Edits to an antibody Fv against a Pseudomonas peptidoglycan binding-like domain

The target was a peptidoglycan binding-like domain-containing protein from the Pseudomonas syringae group, or possibly one domain of it.

Target sequence: MLATNLPSVSWFQQQLARLGWSTPQTGELDTATRQVIAAFQMHYRPARFYGEPDTQSAAILQVLNHLK

Starting Fv: VH: EVQLVESGGGLVQPGGSLRLSCSASGFTFSDHYMHWVRQVPGKGLVWISFTSPFLGFTAYADSVRGRFIISRDNAKNTLYLEMNNLRGEDTAVYYCARETPYGSDWGQGTLVTVSS VL: DIQLTQSPDSLAVSLGERATINCKSSQSLSNSLGQTIELNWYQQRPGQPPRLLIHWGSTRASGVPDRFSGSGFGTDFTLTITSLQAEDVAIYYCQQLGRYSDTFGQGTKLEIK

Modelled complex:
Amino acid sequence: MLATNLPSVSWFQQQLARLGWSTPQTGELDTATRQVIAAFQMHYRPARFYGEPDTQSAAILQVLNHLK
Amino acid sequence: EVQLVESGGGLVQPGGSLRLSCSASGFTFSDHYMHWVRQVPGKGLVWISFTSPFLGFTAYADSVRGRFIISRDNAKNTLYLEMNNLRGEDTAVYYCARETPYGSDWGQGTLVTVSS
Amino acid sequence: DIQLTQSPDSLAVSLGERATINCKSSQSLSNSLGQTIELNWYQQRPGQPPRLLIHWGSTRASGVPDRFSGSGFGTDFTLTITSLQAEDVAIYYCQQLGRYSDTFGQGTKLEIK
């Protein structure tokens, strides 16, 4: 099942905050969370910044936060 | 239900101008990458332009840069393609498309014919 | 400008068999982590608009059967269709996703033998 290893919105919010980005901790993909995800994507995956969680963004966050 | 409906195609002389419209419904229009893609009947897909969500960055194929202008009006849920200085090689069906990380949605296309 | 070259231009495959379509890019489409992040595959059935099959080299789009798979790294990419069915008759395109432009491959026509 493709994309079934996608972490939760809450996980993204936590990892972005750990990386130093001012990120809501709501567990919901609200407008502010979308904006932070998009800003992250503009910096680390600039070809496309959808503002939505995806497995490639998750993998980049894992590497940047040294998660294994 | 996502719907994209292109309009504004037609016959135009070389050197002329035409503006295409794409009326969108069924999604939050401002949140998505929107594209124009063309296809000469019986031939392959040729990407033309996109505009991004959030900051509205635009991108163009080399063959149209400087002649075509993509824009969107979020208040009207409408994507536009202004085509100037049209040439014979611009003859094609023009599709409007939405890009998401999980899929795509395409309109039915509108035919542009550039002929003297 | 990135160029995408597909091979073959056309192929015919028996029902139930495997079809393999290749796409080669003029530049690497892998990120600094070695992941393919800028390569999609589309299907266009006769008389229909294109449909996204695979994004990011290997991730199936929503609703796409698992008989479709994408693979590849760097500049060489493959779309594989197993258990070929009649509805798979179409033209298949690879697409490169760029910050400043996109590109489609020239297409590969798949027919039933």
């Amino acid at each position: 099942m493709l994309a079934t290893n996608l972490p939760s919105v809450s996980w993204f919010q936590q990892q972005l905050a750990r990386l130093g980005w001012s990120t809501p901790q709501t567990g919901e993909l609200d407008t502010a969370t979308r904006q932070v995800i998009a800003a992250f994507q503009m910096h680390y995956r600039p070809a496309r910044f959808y503002g939505e969680p995806d497995t490639q963004s998750a993998a980049i966050l894992q590497v940047l936060n040294h998660l294994k | 239900e996502v719907q994209l409906v292109e309009s504004g195609g037609g016959l135009v002389q070389p050197g002329g101008s035409l503006r295409l419209s794409c009326s969108a419904s069924g999604f939050t229009f401002s949140d998505h990458y929107m594209h124009w893609v063309r296809q000469v009947p019986g031939k392959g897909l040729v990407w033309i332009s996109f505009t991004s969500p959030f900051l509205g960055f635009t991108a163009y194929a080399d063959s149209v840069r400087g002649r075509f202008i993509i824009s969107r009006d979020n208040a009207k849920n409408t994507l536009y393609l202004e085509m100037n200085n049209l040439r014979g090689e611009d003859t094609a069906v023009y599709y409007c498309a939405r890009e998401t990380p999980y899929g795509s949605d395409w309109g039915q296309g509108t035919l542009v014919t550039v002929s003297s | 400008d990135i160029q995408l070259t597909q091979s073959p231009d056309s192929l015919a495959v028996s029902l139930g068999e495997r079809a393999t379509i290749n796409c080669k890019s003029s530049q690497s489409l892998s990120n600094s982590l070695g992941q393919t992040i800028e390569l999609n595959w589309y299907q266009q059935r006769p008389g229909q608009p294109p449909r996204l099959l695979i994004h990011w080299g290997s991730t199936r789009a929503s609703g796409v059967p698992d008989r479709f798979s994408g693979s590849g790294f760097g500049t060489d990419f493959t779309l594989t269709i197993t258990s070929l069915q009649a509805e798979d008759v179409a033209i298949y395109y690879c697409q490169q996703l760029g910050r400043y432009s996109d590109t489609f491959g020239q297409g590969t026509k798949l027919e039933i033998k």

The site comprised mainly a loop from Arg45 to Asp54 and its flanking helices. Binder residues carry the prefix H: (heavy) or L: (light), target residues carry none, and numbering is sequential along each chain. Every structure and effect reported here was computed, not measured. Each variant was built on and compared with the running best.

1. The predicted effect of L:Q35A on binding was favorable. In CDR-L1, glutamine had only grazed Gln56, Ala59 and Ile60, whereas alanine packed against Ile60. L:Trp56 gained contact with Arg45 and Arg48, L:Thr36 traded its hydrogen bond to Gln56 for packing, L:Leu33 lost Ile60, and L:Ile37 lost Arg45. A nonpolar residue probably suited this helix face better. The edit was kept.

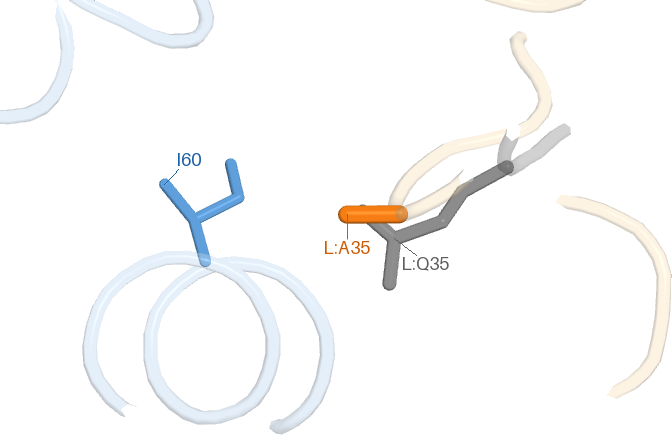
L:Q35A beside Ile60, with the old binder overlaid on the new pose, the old side chain gray, the new orange and the target blue. Dashes in these pictures mark polar contacts in a single prediction; the text follows the consensus of the predictions, so the two can differ.

2. The computed consequence of H:H32S with H:T100D was weakened binding. Serine gave up histidine's faint CDR-H1 contact with Glu52, aspartate in CDR-H3 merely brushed Tyr50 as threonine had, and L:Thr59 lost its hydrogen bond to Gln56. Added negative charge near Glu52 may have hurt, but neither edit was isolated. Both were dropped.

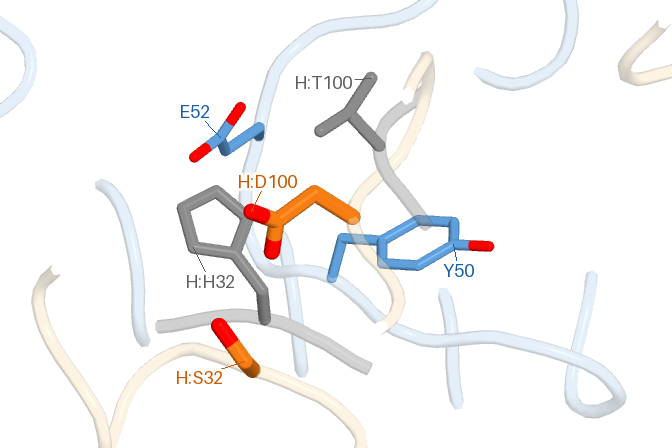
H:T100D and H:H32S with target Tyr50 and Glu52.

3. The binder bearing H:P53A, H:L55G, H:P101L and L:E38F was predicted to engage the target far less tightly. H:Leu55 had rested against Met42, and H:Pro101 against Tyr50 and Glu52, while the other two residues made only marginal contact. The variant could not be placed reliably, so there were no new contacts to explain the loss. It was discarded.

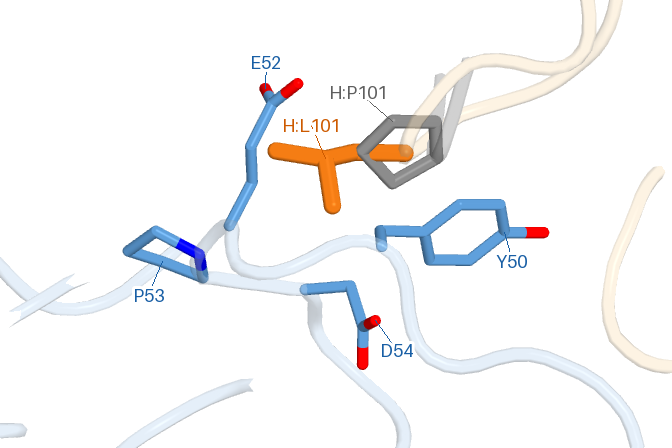
H:P101L overlaid on the earlier pose, with target Tyr50, Glu52, Pro53 and Asp54.

4. Per the model, L:L97R lowered affinity sharply. This CDR-L3 leucine had packed against Arg48, which also formed salt bridges with H:Glu99 and L:Asp102. No dependable pose emerged, but a second positive charge plausibly disturbed that arrangement. Leucine stayed.

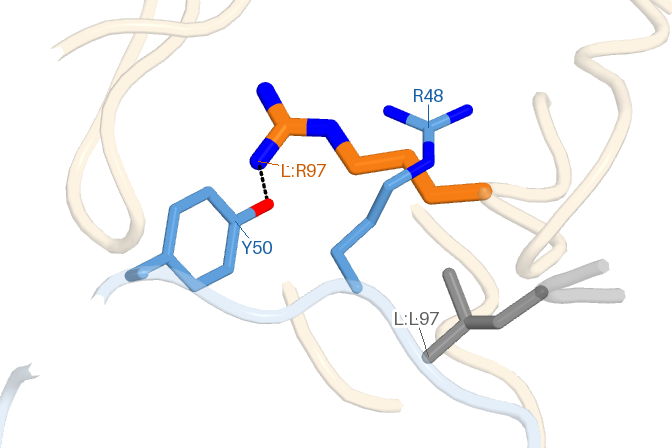
L:L97R with target Arg48 and Tyr50.

5. With H:P101A, the complex was expected to be about as stable as before. Alanine preserved proline's CDR-H3 packing against Tyr50 and Glu52, suggesting that the ring was dispensable. H:Phe57 settled against Phe49 and L:Ala35 against Ala59, without clear benefit. The edit was not adopted.

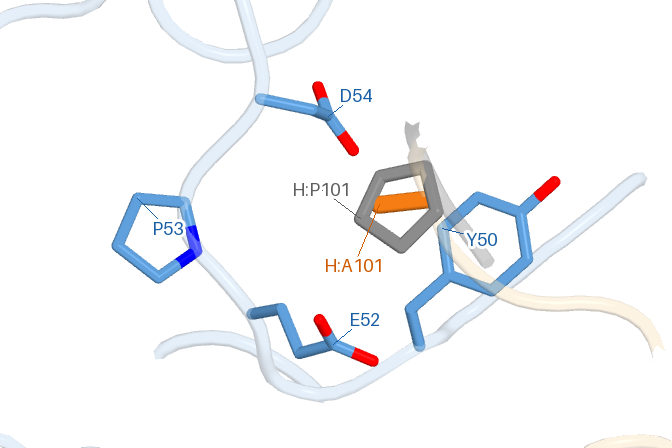
H:P101A with target Tyr50, Glu52, Pro53 and Asp54.

6. The combination of H:F57A, H:P101L, H:Y102F and L:S62I was modelled as strongly affinity-reducing. Beforehand, H:Phe57 had grazed Phe49, H:Tyr102 had grazed Glu52, and L:Ser62 had made no steady contact. The new pose was too uncertain to read. Because variant 3 shared H:P101L, leucine may have been too bulky against Tyr50 and Glu52, although it was never tested alone. None of the edits was kept.

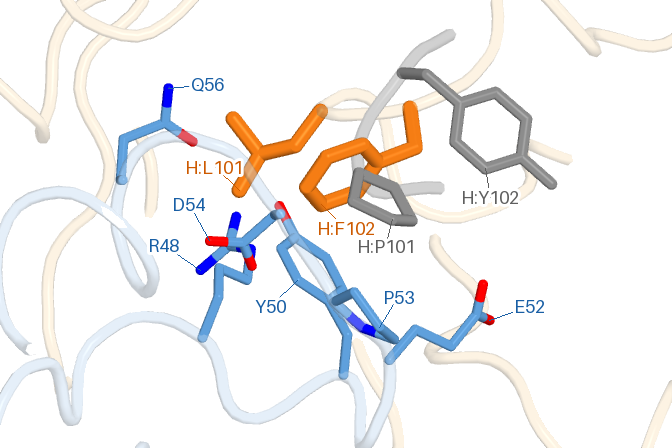
H:P101L and H:Y102F overlaid on the earlier pose, with target residues including Tyr50, Glu52 and Asp54.

7. Together, H:D31N, H:P101A, H:Y102H and L:S32L had a favorable predicted effect on binding. Where tyrosine had skimmed Glu52, H:His102 packed against Leu6 and Asp54 and hydrogen-bonded to the Pro53 backbone. L:Leu32, replacing a serine without steady contact, took over Ile60 from L:Ala35. H:Asn31 stayed against Arg34 without the salt bridge, and H:Ala101 retained Tyr50 and Glu52. Since H:P101A alone had been neutral, the gain probably involved the other edits, whose shares remained unresolved. All four were carried forward.

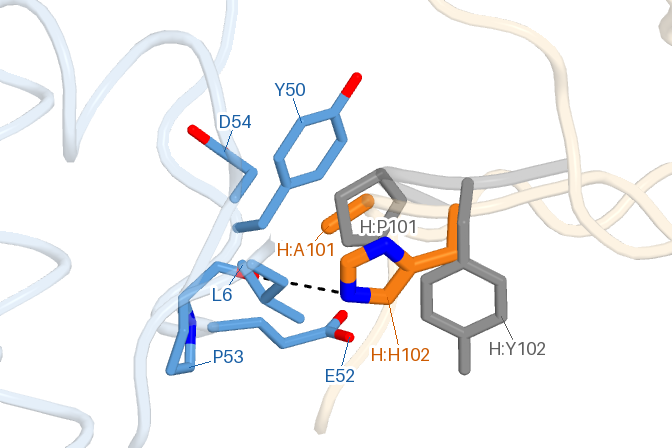
H:P101A and H:Y102H with target Leu6, Tyr50, Glu52, Pro53 and Asp54.

8. The computed consequence of H:H32Y with L:A35I was strengthened binding. L:Ala35 had been left without steady contact, and the larger isoleucine reached Ala59 and Val63. H:Tyr32 only brushed Glu52, as histidine had. Better coverage of the hydrophobic helix face was the likelier explanation, but the edits were not separated. Both entered the running best.

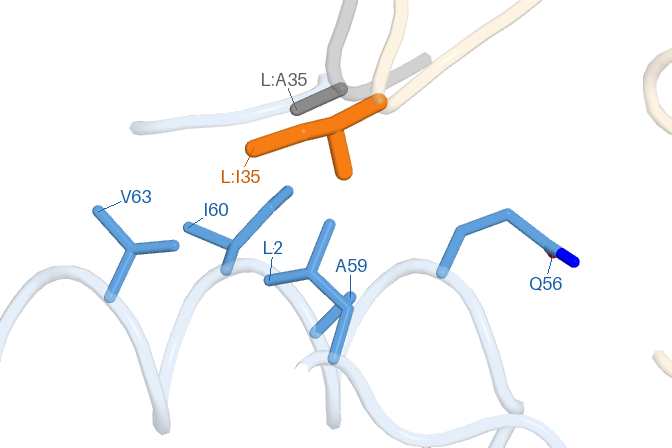
L:A35I with target Leu2, Gln56, Ala59, Ile60 and Val63.

9. The updated binder bearing L:L97R was predicted to engage the target less tightly than the running best. Arginine kept leucine's packing against Arg48 and added a hydrogen bond to Tyr50, but brought like charges together. L:Trp56 also lost its contacts with Arg48 and Tyr50. Repulsion and disturbed packing apparently outweighed the new bond, and the edit was rejected.

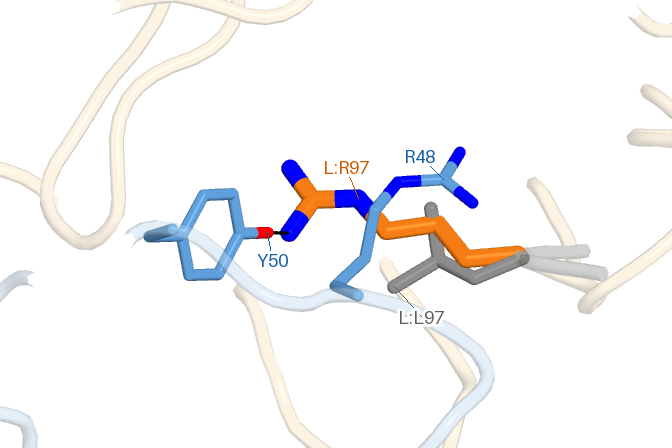
L:L97R beside target Arg48 and Tyr50.

10. Per the model, H:S52I, H:F54W, H:E99D and L:W56Q together lowered affinity greatly. In CDR-H2, H:Ile52 kept Phe49, while H:Trp54 gained Phe49 but lost Arg34 and Gln35. The shorter H:Asp99 in CDR-H3 preserved the Arg48 salt bridge and Tyr50 hydrogen bond, yet no longer packed against Arg48, nor did H:Phe50. In CDR-L2, L:Gln56 hydrogen-bonded to Arg45 and Gln56 but surrendered tryptophan's hold on Arg48 and Tyr50. Polar bonds seemingly could not replace the packing around Arg48, though no single edit could be blamed. All were dropped.

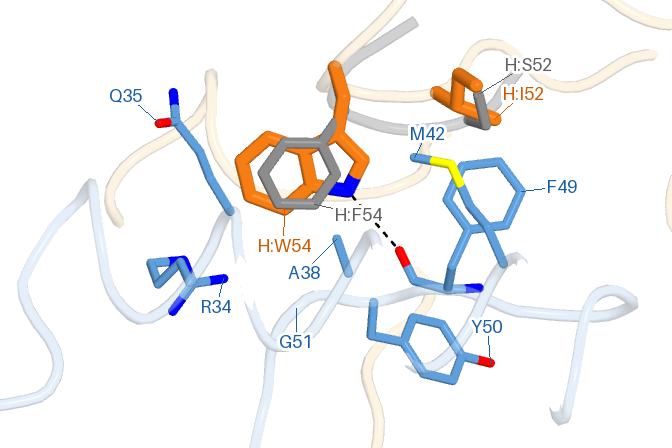
H:F54W and H:S52I with target residues including Arg34, Ala38, Phe49 and Tyr50.

11. With H:L55G, the complex was expected to be less stable. Glycine removed the CDR-H2 contact with Met42, and neighboring H:Phe54 lost Arg34, Tyr50 and Gly51. Leucine probably both covered the methionine and steadied the loop, and it was retained.

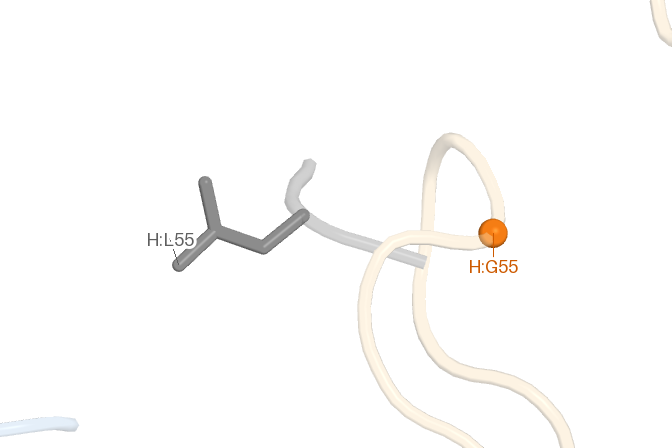
H:L55G, with the old binder overlaid on the new pose.

12. L:R99Y was modelled as affinity-reducing. Both side chains lay against Pro46 from CDR-L3, so the local contacts did not explain the result. Elsewhere, the hydrogen bond from L:Thr59 to Gln56 disappeared. Arginine stayed.

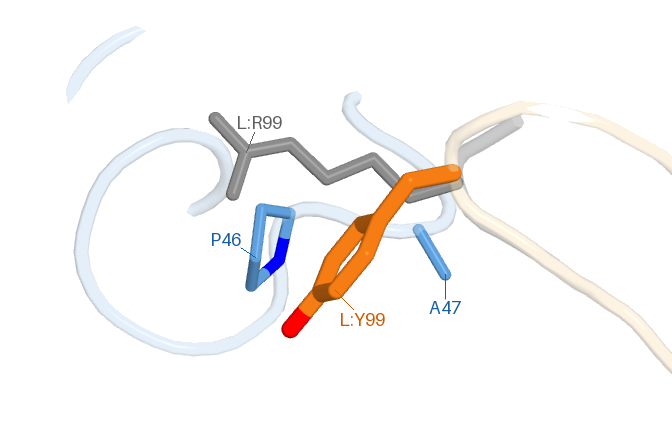
L:R99Y with target Pro46 and Ala47.

13. The predicted effect of L:I37L with L:L97R was strongly unfavorable. L:Arg97 again lay against Arg48 and bonded to Tyr50, while L:Leu37 in CDR-L1 grazed Gln56 where isoleucine had lacked steady contact. Hydrogen bonds formed from H:Tyr32 to Arg34 and from L:Glu38 to Tyr50, but L:Thr36 and L:Trp56 lost Arg45, and H:Phe54 lost Tyr50. Comparison with variant 9 suggested that L:I37L added a cost, at least alongside the arginine. Neither edit was kept.

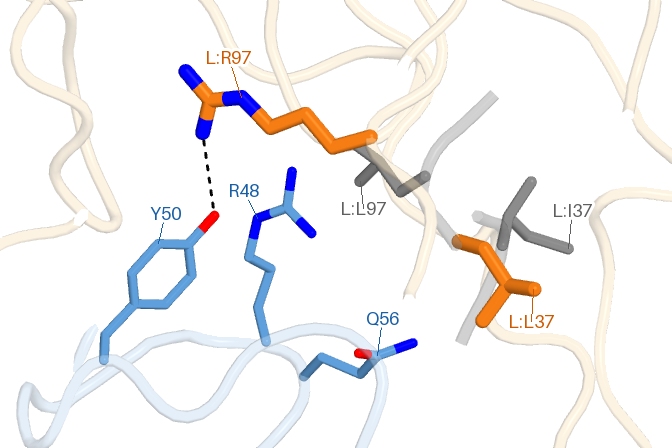
L:L97R and L:I37L with target Arg48, Tyr50 and Gln56.

14. The computed consequence of H:L55I was essentially preserved binding. Isoleucine maintained the Met42 contact and also reached Phe49. Taken with the glycine result, this suggested that hydrophobic bulk mattered more than branching. The running best was unchanged.

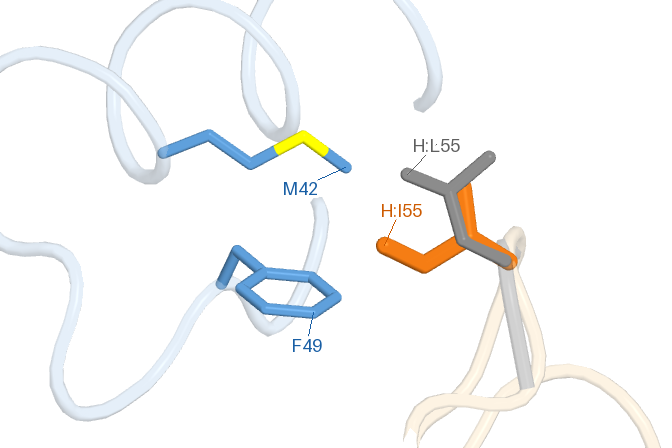
H:L55I with target Met42 and Phe49.

15. The binder bearing H:N31W was predicted to engage the target about as tightly as the running best. Both CDR-H1 residues packed against Arg34 and made a backbone hydrogen bond with it, which may explain why the side chain mattered little. H:Phe54 lost Tyr50 without evident cost. Asparagine remained.

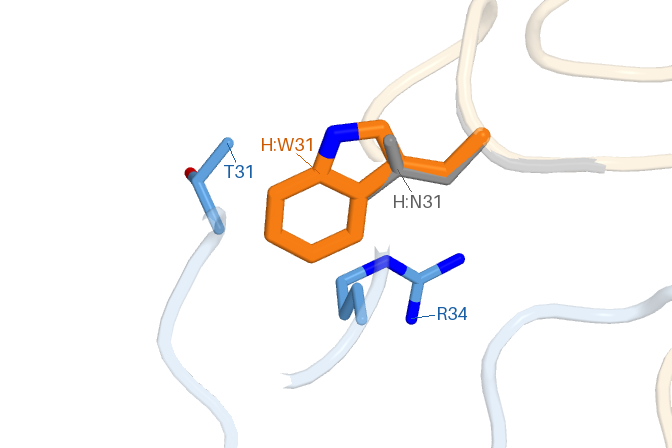
H:N31W with target Thr31 and Arg34.

The overall best was variant 8, which differed from the start by H:D31N, H:H32Y, H:P101A, H:Y102H, L:S32L and L:Q35I. Its interface was confidently modelled, and its predicted binding was far better than that of the starting Fv.

Final Fv: VH: EVQLVESGGGLVQPGGSLRLSCSASGFTFSNYYMHWVRQVPGKGLVWISFTSPFLGFTAYADSVRGRFIISRDNAKNTLYLEMNNLRGEDTAVYYCARETAHGSDWGQGTLVTVSS VL: DIQLTQSPDSLAVSLGERATINCKSSQSLSNLLGITIELNWYQQRPGQPPRLLIHWGSTRASGVPDRFSGSGFGTDFTLTITSLQAEDVAIYYCQQLGRYSDTFGQGTKLEIK

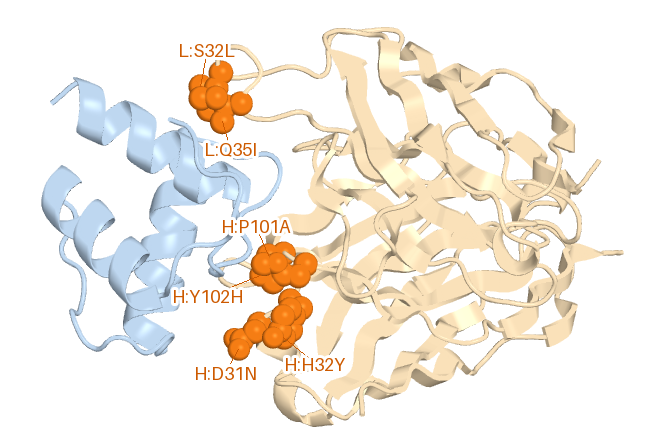
The final complex, with the target pale blue, the binder pale orange and side chains that differ from the start as orange spheres.

The predictions favored a binder that enclosed Arg48, pairing its charge with H:Glu99 and L:Asp102 and packing it with H:Tyr33, H:Phe50, L:Trp56 and L:Leu97. On the flanking helices they favored nonpolar side chains: leucine or isoleucine at H:55 for Met42, H:Phe54 beside Ala38, and L:Leu32 and L:Ile35 over Ala59, Ile60 and Val63. Proline or alanine suited H:101, histidine at H:102 reached the Pro53 backbone, and H:31 was permissive. Support for L:Leu32, L:Ile35 and H:His102 came only from combined edits. The predictions disfavored arginine at L:97, glycine at H:55 and tyrosine at L:99, and, less certainly, leucine at H:101 or the exchange of packing around Arg48 for polar contacts.